Mutating an antibody Fv against a bacterial cupin domain

An isoleucine at the start of a strand, just past a leucine-glycine turn, was the landmark of this site. It belonged to the target, a quercetin 2,3-dioxygenase C-terminal cupin domain-containing protein from Chromobacteriaceae. All structures and outcomes here came from computational prediction, and none was measured.

The target sequence was: MNTDNVVALITPGPQRHLARFHIALGDPSLIYGQQDIASITFRREGNELALYHMALGISETRRIVLPGDEIQLQVDSKMLLIIVRAVSATHVLIDA

The starting Fv was: VH: QVQLQQSGAELVRPGASVTLSCKASGYTYPGFTIHWVKQTPVHGLEWIGTIIIDYGIAAYNQKFKGKAILTAGKSSSTAYMELRSLTSEDSAVYYCTGFERPIIYWGQGTLVTVSA VL: DVVMTQTPLSLPVSLGDQASISCRSSQSLVTINGVSFVHWYLQKPGQSPNLLIYKASNRASGVPDRFSGSGSGTDFTLKISRVEAEDLGVYFCSQAQIAPMTFGGGTKLEIK

Predicted complex (target, then binder):
């Protein structure tokens, strides 16, 4: 797997065992589907933490998130669960 | 501003391969993605696949697996599409397109003509 | 695949007329935020497509306010309140929500 400039590589699947990721704010994390490569990016915007979800590299949504939030994202025909655990000045900790 | 500059028109023979390029300038998002779109009068606009230039990671429309191969040069900020085993059905205008919030950018298109 | 059915295929108008173009998806296109990733493009003769409307209802930068988009779920509409000569060309809807990305068949806006 090419990991240059990629902070996290997330493969949707059965959510019995979530992996933990420590992701730099502003860096995309890639989510693989069969016909899509989706991404998520967390950014601090003022006093808020924003999650940007990009589908098909062109369809972007934004929502404000907090520690403890559970987020479901569609990738192809599957749903990916993301749990926001903590945020610092430079990083976010998620389970996915 | 992002600009997408595509390579010039191609006249090629059946059975050959051709590689088209799309040079992207001015993007700042490391996840910047190039999509390839085929346009013919008969089938209209068809999405071929996508590649993230900085990571070289691609995904494909199932219809075009085996026909198209997407690659990228990160240092040159250029996406490439190889079209293999050309037939007359591959004659089309091919576009690259990409998104950097809030704009969807399009290249100028590359005409490929497959002729005996 | 999500099929985008676009009607009409041809829309003859006089300048100054209102025009309306429909796009219907074979599957509901609703995200958790209530957003539909349906985009509208205009392709003028000899040009690449240019974005008019993104996410069903948002005008792209520089697009006149006579263009409006509406709809959610399966039914999407592009309206032009007063057609001008620069509006002539082929209009495409697309969905970029569920891979593979798919396009409507196009609507040619032309003078009667």
């Amino acid at each position: 797997m090419n990991t240059d400039n990629v902070v996290a590589l997330i493969t949707p699947g059965p959510q019995r065992h979530l992996a933990r990721f420590h992701i730099a704010l502003g860096d995309p994390s890639l989510i693989y589907g069969q016909q899509d490569i989706a991404s998520i990016t967390f950014r601090r915007e003022g006093n808020e933490l924003a999650l940007y979800h990009m589908a098909l590299g062109i369809s972007e949504t934004r929502r404000i998130v907090l520690p403890g939030d559970e987020i479901q994202l569609q990738v192809d025909s599957k749903m990916l669960l993301i749990i926001v655990r903590a945020v610092s000045a430079t990083h976010v900790l998620i389970d996915a | 501003q992002v600009q997408l500059q595509q390579s010039g028109a191609e006249l090629v023979r059946p059975g050959a391969s051709v590689t088209l390029s799309c040079k992207a300038s001015g993007y700042t998002y490391p996840g910047f993605t190039i999509h390839w779109v085929k346009q013919t009068p008969v089938h209209g606009l068809e999405w071929i696949g996508t590649i993230i230039i900085d990571y070289g990671i691609a995904a494909y429309n199932q219809k075009f697996k085996g026909k198209a191969i997407l690659t990228a040069g990160k240092s040159s900020s250029t996406a490439y599409m190889e079209l293999r085993s050309l037939t007359s059905e591959d004659s089309a205008v091919y576009y690259c397109t990409g998104f950097e919030r809030p704009i969807i950018y399009w290249g100028q298109g590359t005409l490929v003509t497959v002729s005996a | 695949d999500v099929v985008m059915t676009q009607t009409p295929l041809s829309l003859p108008v006089s300048l100054g007329d209102q025009a309306s173009i429909s796009c219907r998806s074979s599957q509901s296109l609703v995200t958790i935020n209530g957003v539909s990733f349906v985009h509208w493009y205009l392709q003028k003769p000899g040009q690449s497509p240019n974005l008019l409307i993104y996410k069903a209802s948002n005008r792209a930068s520089g697009v006149p306010d006579r263009f409006s988009g509406s709809g959610s779920g399966t039914d999407f509409t592009l309206k032009i309140s007063r057609v001008e000569a620069e509006d002539l060309g082929v209009y495409f809807c697309s969905q970029a929500q569920i891979a593979p990305m798919t396009f409507g068949g196009g609507t040619k806006l032309e003078i009667k």

Numbering runs sequentially along each chain. Antibody residues are marked VH or VL, and unmarked residues are the target's. Each mutant was made from the best design so far, called the parent.

At the outset, VH CDR3 lay against that isoleucine, Ile58, and against Met54 and Glu60. VH CDR1 and CDR2 covered Pro28, Leu30, Tyr32 and Ile37, while VL ran alongside Ser59 to Thr61.

Mutating VH phenylalanine 99 to isoleucine reduced predicted target engagement relative to the parent. The CDR3 ring had rested against Met54, Ile58 and Glu60, whereas the mutant could not be placed reliably. A shorter, branched side chain probably could not replace that broad surface.

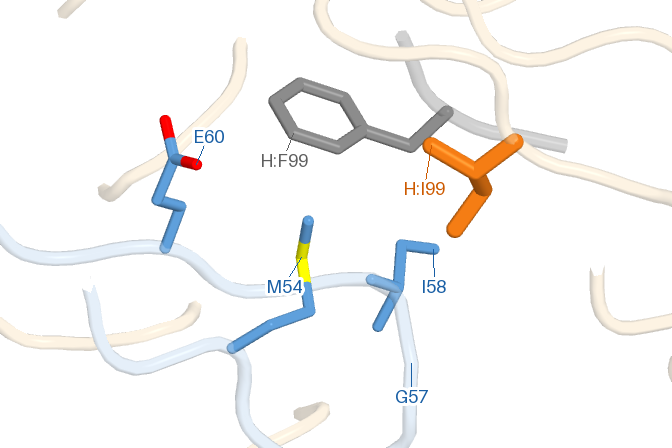
VH phenylalanine 99 to isoleucine near Met54, Ile58 and Glu60, with the old side chain gray, the new one orange and target residues blue. In every panel, a dashed line is a polar contact in that particular model; a bond that most other predictions lack is treated as absent in the text.

Applied to the parent, VH arginine 101 to aspartate was predicted to disfavor binding. The arginine, although close to the like charge of Arg43, had contacted Tyr52 and formed a salt bridge with Glu60. The mutant's pose was uncertain, but an acid facing Glu60 would plausibly be repelled.

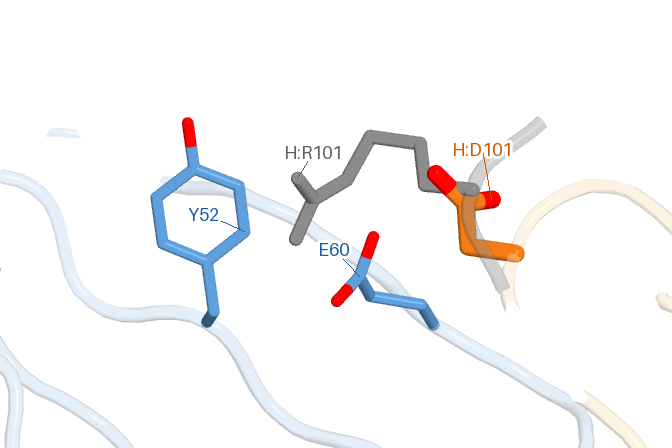
VH arginine 101 to aspartate, with Tyr52 and Glu60.

The VH tyrosine 55 to lysine mutant was expected to bind about as strongly as the parent. This CDR2 position gave up Pro28 and Leu30 and only grazed Asp4. New contacts from VL Ile98 to Gln74 and VL Ala99 to Asp36 may have compensated. The tyrosine stayed.

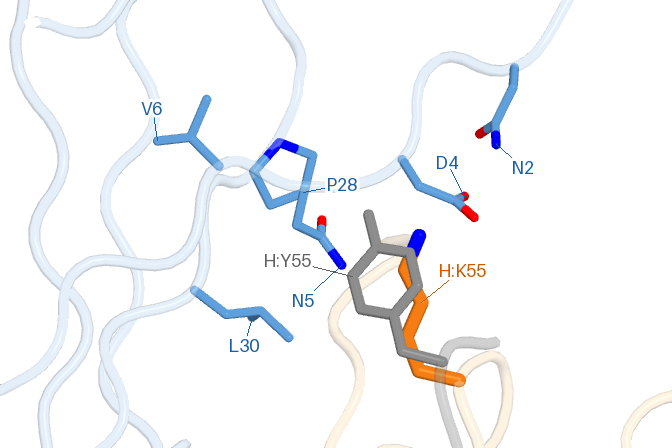
VH tyrosine 55 to lysine, with Asp4, Pro28 and Leu30.

Modelled binding after VH glycine 56 to alanine was on par with the parent's. Neither residue made a lasting contact with the target, so the added methyl group seemed to have nothing to act on, and it was not kept.

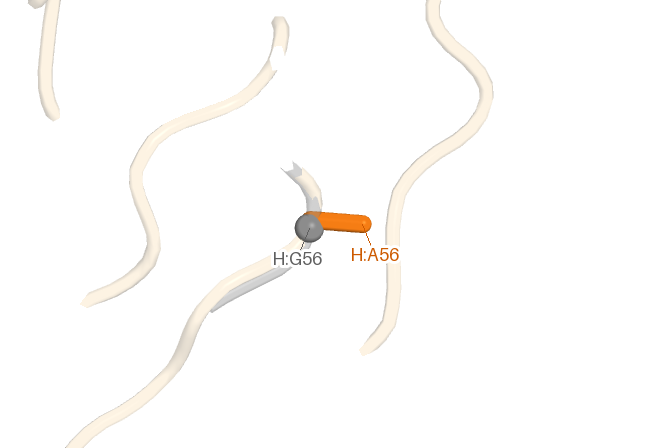
VH glycine 56 to alanine, with no target residue close enough to draw.

Changing VH tyrosine 29 to histidine left predicted engagement comparable to the parent's. The CDR1 tyrosine had touched Pro28 and hydrogen bonded to Ser39 and Thr41, while histidine held no stable contact. Those bonds may have been worth little more than bonds to water. The parent was retained.

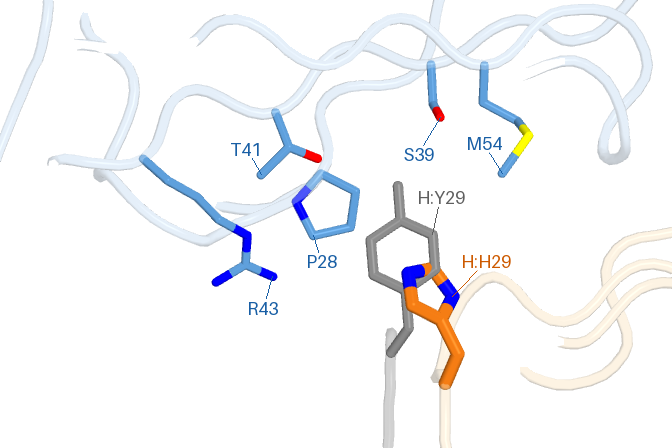
VH tyrosine 29 to histidine, with Pro28, Ser39 and Thr41.

VH glycine 31 to phenylalanine was predicted to favor binding, and this mutant became the parent. Glycine had scarcely reached Pro28, but the new CDR1 ring lay across Val6, Pro28, Ser29, Leu30 and Ser39. Covering this largely nonpolar patch was the likely benefit. Neighbors adjusted too: VH Tyr29 moved from Pro28 to Met54, VH His35 met Ile58, VH Thr50 replaced VH Ile57 against Ile37, and VH Thr33 left Gly57.

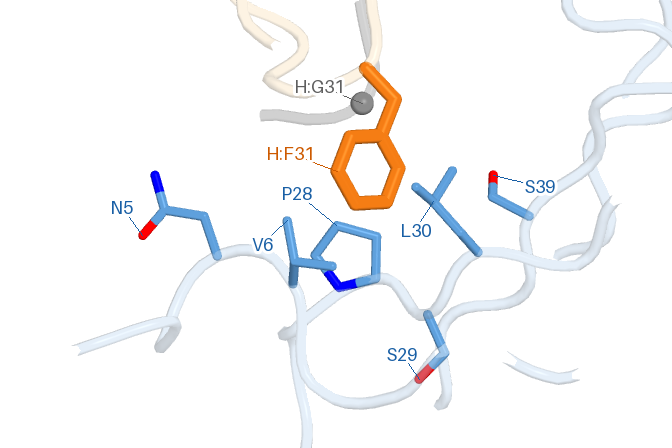
VH glycine 31 to phenylalanine, with Val6, Pro28, Ser29, Leu30 and Ser39.

The VH arginine 101 to alanine mutant was computed to bind about as well as this new parent, and was set aside. The Glu60 salt bridge disappeared, while VH His35 and VL Ala99 picked up Leu56. The bridge therefore looked dispensable, suggesting that aspartate had suffered from its added charge more than from the missing arginine.

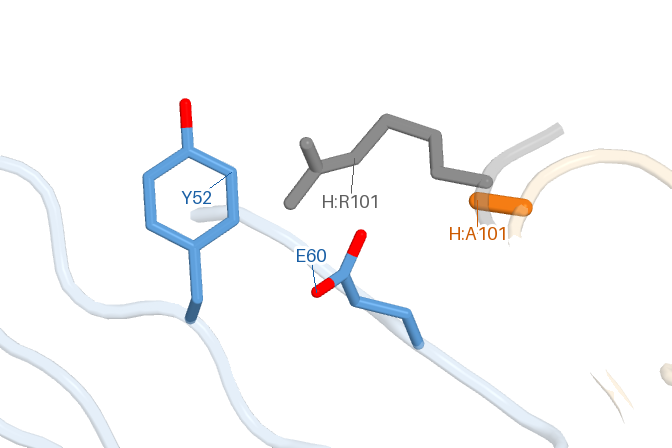
VH arginine 101 to alanine, with Tyr52 and Glu60.

After VL valine 35 to leucine, predicted binding matched the parent's. Both side chains merely brushed Thr61 from CDR1, so the extra carbon apparently found nothing to fill. Valine remained.

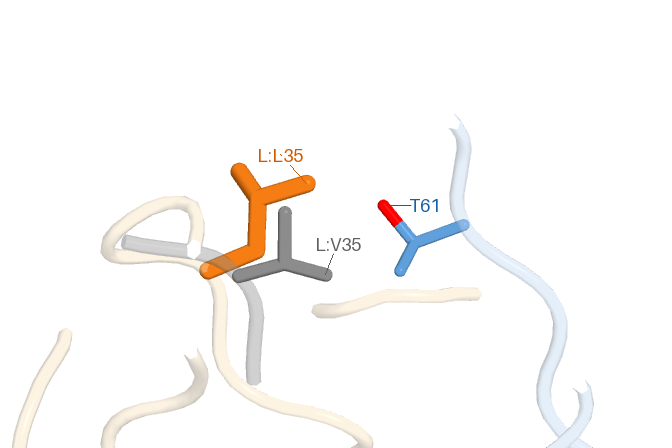
VL valine 35 to leucine, with Thr61.

The modelled effect of VL asparagine 33 to tyrosine on engagement was negligible. The CDR1 asparagine had contacted Arg63, and tyrosine reached Thr61 as well. However, VH His35 lost Ile58, and VH Thr50 and VH Ile52 ceded Ile37 to VH Ile57, which may have cancelled any gain. The mutation was dropped.

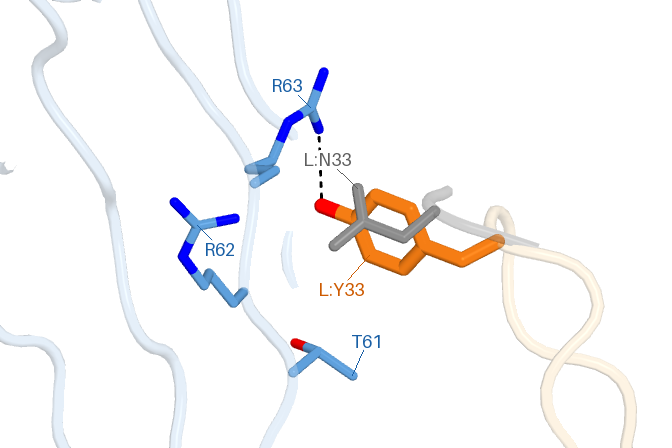
VL asparagine 33 to tyrosine, with Thr61, Arg62 and Arg63.

On the same parent, VL asparagine 58 to glutamate was predicted to strengthen binding, and it was carried forward. Neither residue at this CDR2 position engaged the target. Nearby, VL Tyr54 gained hydrogen bonds to the backbone of Ile58 and Glu60, while VL Asn33 lost Arg63. The benefit was presumably indirect, through a better seating of VL along the strand, though the contacts did not show how glutamate brought that about.

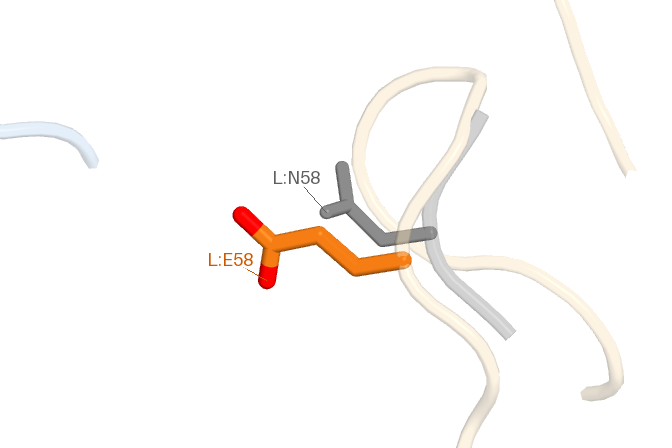
VL asparagine 58 to glutamate, with no target residue close enough to draw.

The VH threonine 33 to serine mutant was expected to bind as strongly as the parent. Either CDR1 residue only skimmed Gly57, so the methyl group appeared to matter little. Threonine was kept.

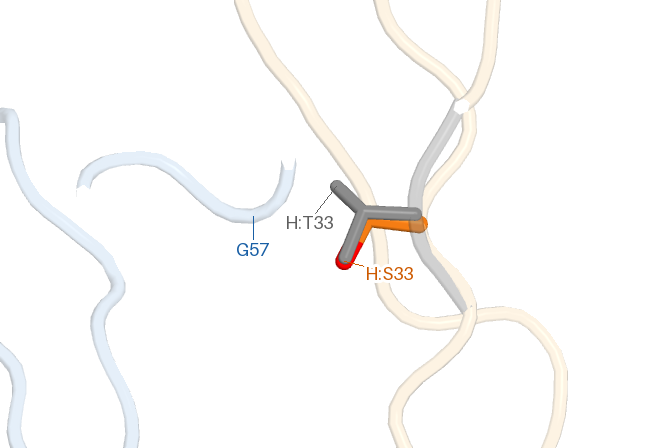
VH threonine 33 to serine, with Gly57.

Computed binding after VL alanine 96 to valine was worse than the parent's. This CDR3 position kept its backbone hydrogen bond to Ser59 and added a contact with Ile58. Across the interface, though, VH Pro30 lost Pro28, VH Phe31 lost Ser29, and the contacts around Ile37 changed. The extra bulk may have nudged the Fv out of its preferred seating.

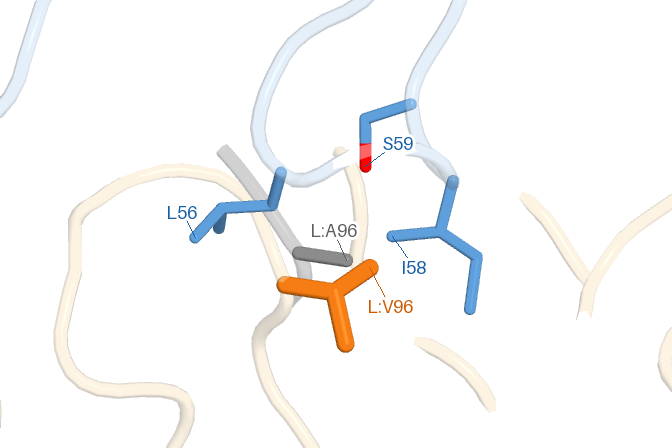
VL alanine 96 to valine, with Leu56, Ile58 and Ser59.

With VL glutamine 97 to lysine, predicted engagement stayed close to the parent's. Glutamine had made glancing contact with Ala55 and Leu56, and lysine did likewise with Leu56 and Gln74, apparently finding no partner for its charge. VL Asn33 regained Arg63, but the parent stood.

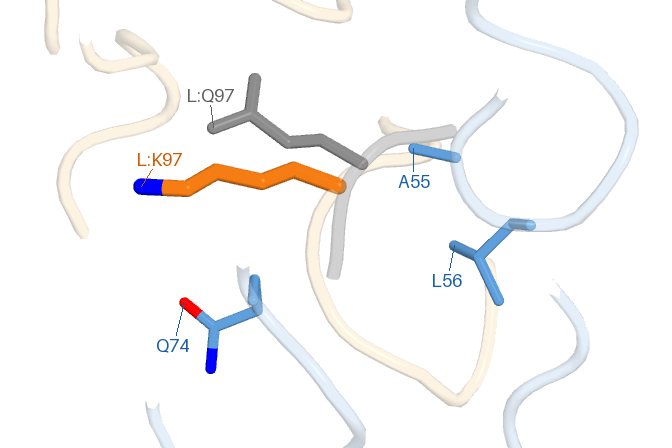
VL glutamine 97 to lysine, with Ala55, Leu56 and Gln74.

Applied to the parent that now carried VH Phe31 and VL Glu58, VH tyrosine 55 to lysine was predicted to favor binding, and was adopted. In this background the tyrosine had leaned on Thr3 and Val6 near the target's N terminus, whereas lysine made no persistent contact. VH His35 and VH Trp47 settled against Leu56 and VH Ile57 against Ile37, although VH Pro30 lost Pro28 and VH Phe31 lost Ser29 and Ser39. Removing the tyrosine may have let VH shift toward Leu56. The same mutation had been neutral when it meant surrendering Pro28 and Leu30, so its value seemed to depend on context.

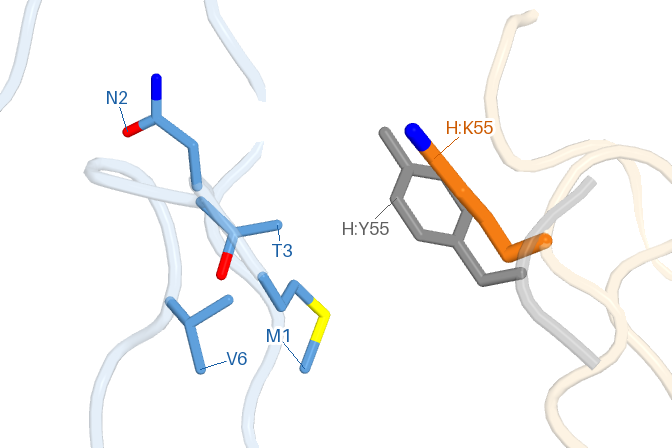
VH tyrosine 55 to lysine, with Thr3 and Val6.

The VH phenylalanine 99 to valine mutant was modelled as binding less strongly than the parent. Phenylalanine had spanned Met54 and Ile58, but valine reached only Ile58. Added contacts from VH Arg101 to Glu60 and VL Ala96 to Ile58 evidently did not make up for the ring.

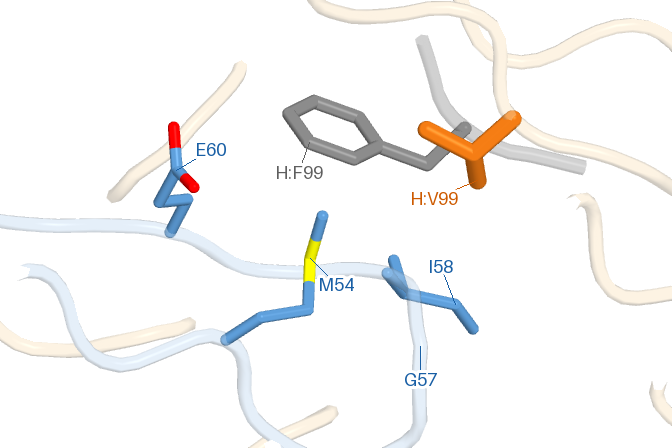
VH phenylalanine 99 to valine, with Met54, Ile58 and Glu60.

Predicted binding after VH isoleucine 104 to alanine was far worse than the parent's. The CDR3 isoleucine had sat against Ile58, which alanine could not reach. VH His35 also lost its packing with Leu56 and Ile58, and VH Trp47 left Leu56, despite some contacts returning around Pro28 and Ile37. The isoleucine probably supported the whole hydrophobic cluster at the turn.

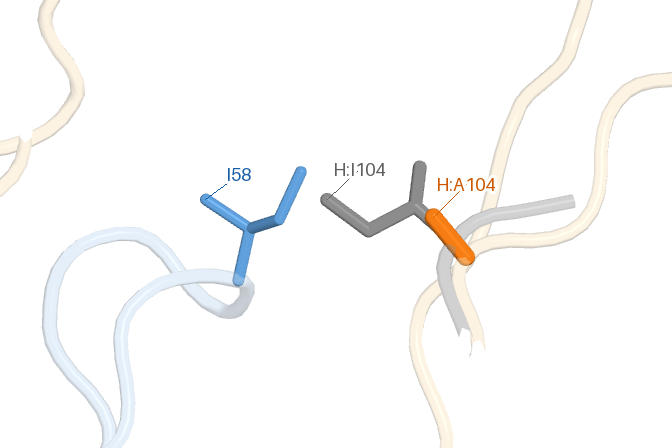
VH isoleucine 104 to alanine, with Ile58.

Mutating VL valine 35 to arginine lowered computed engagement relative to the parent. Arginine, like valine, just grazed Thr61, so the local contacts did not explain the loss. Farther off, VH Trp47 lost Leu56 and VH Thr50 replaced VH Ile57 against Ile37. Since leucine had been tolerated, the charge or greater length may have disturbed the seating.

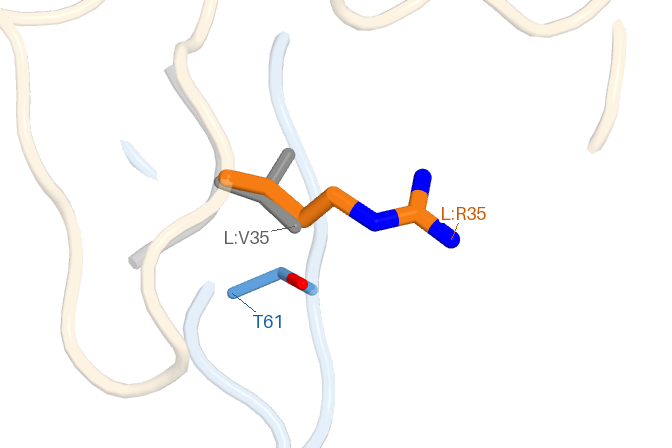
VL valine 35 to arginine, with Thr61.

VH phenylalanine 99 to leucine was predicted to disfavor binding. Leucine still met both Met54 and Ile58, but VL Met101 lost Ile58 and VL Ile32 lost its backbone hydrogen bond to Arg63. As isoleucine and valine had also fared worse, the size and flat shape of the ring seemed to matter beyond hydrophobicity alone.

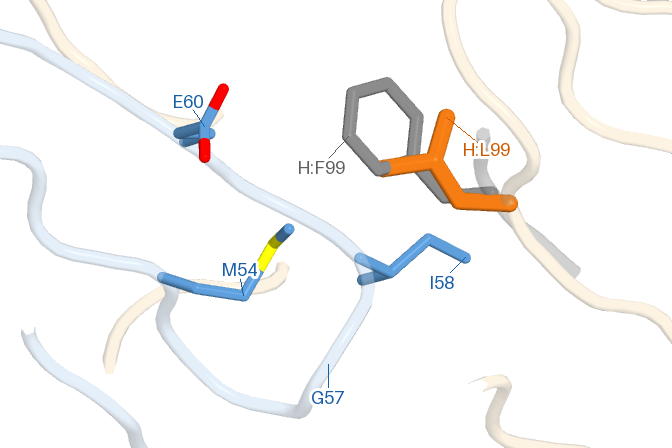
VH phenylalanine 99 to leucine, with Met54, Ile58 and Glu60.

The best design thus combined VH glycine 31 to phenylalanine, VL asparagine 58 to glutamate and VH tyrosine 55 to lysine. Its interface was modelled with confidence, and it was predicted to bind far better than the starting Fv.

Its sequence was: VH: QVQLQQSGAELVRPGASVTLSCKASGYTYPFFTIHWVKQTPVHGLEWIGTIIIDKGIAAYNQKFKGKAILTAGKSSSTAYMELRSLTSEDSAVYYCTGFERPIIYWGQGTLVTVSA VL: DVVMTQTPLSLPVSLGDQASISCRSSQSLVTINGVSFVHWYLQKPGQSPNLLIYKASERASGVPDRFSGSGSGTDFTLKISRVEAEDLGVYFCSQAQIAPMTFGGGTKLEIK

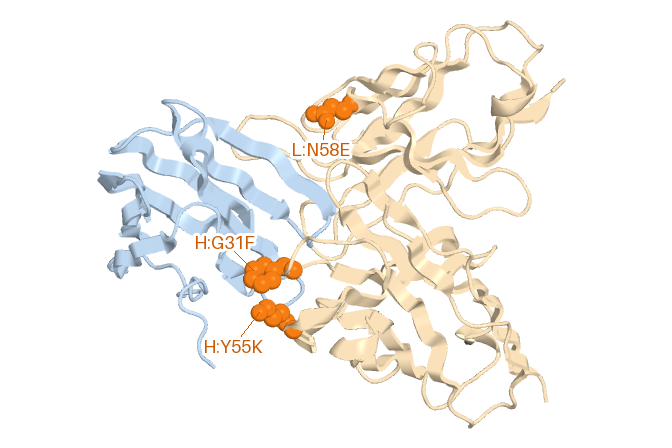
The final complex, with the target pale blue, the Fv pale orange and the side chains that differ from the start as orange spheres.

Overall, the predictions favored a hydrophobic enclosure of Met54, Leu56 and Ile58, with an aromatic ring at VH 99 and a large aliphatic side chain at VH 104, flanked by VH His35 and VH Trp47. They also favored a ring at VH 31 over Pro28 and Leu30, beside the VH CDR2 isoleucines covering Leu30, Tyr32 and Ile37. Along the strand from Ile58 to Arg63, the preferred design offered hydrogen bonds from VL Ile32, Asn33, His39, Tyr54, Lys55 and Ala96, mostly at positions left untested. Glutamate at VL 58 and lysine at VH 55 appeared to help indirectly, the latter only in the later background.

The Glu60 salt bridge and the hydrogen bonds from VH Tyr29 looked optional. What the predictions argued against was an acid at VH 101 facing Glu60, added bulk at VL 96, arginine at VL 35, and trimming VH Phe99 or, above all, VH Ile104 where they met Ile58.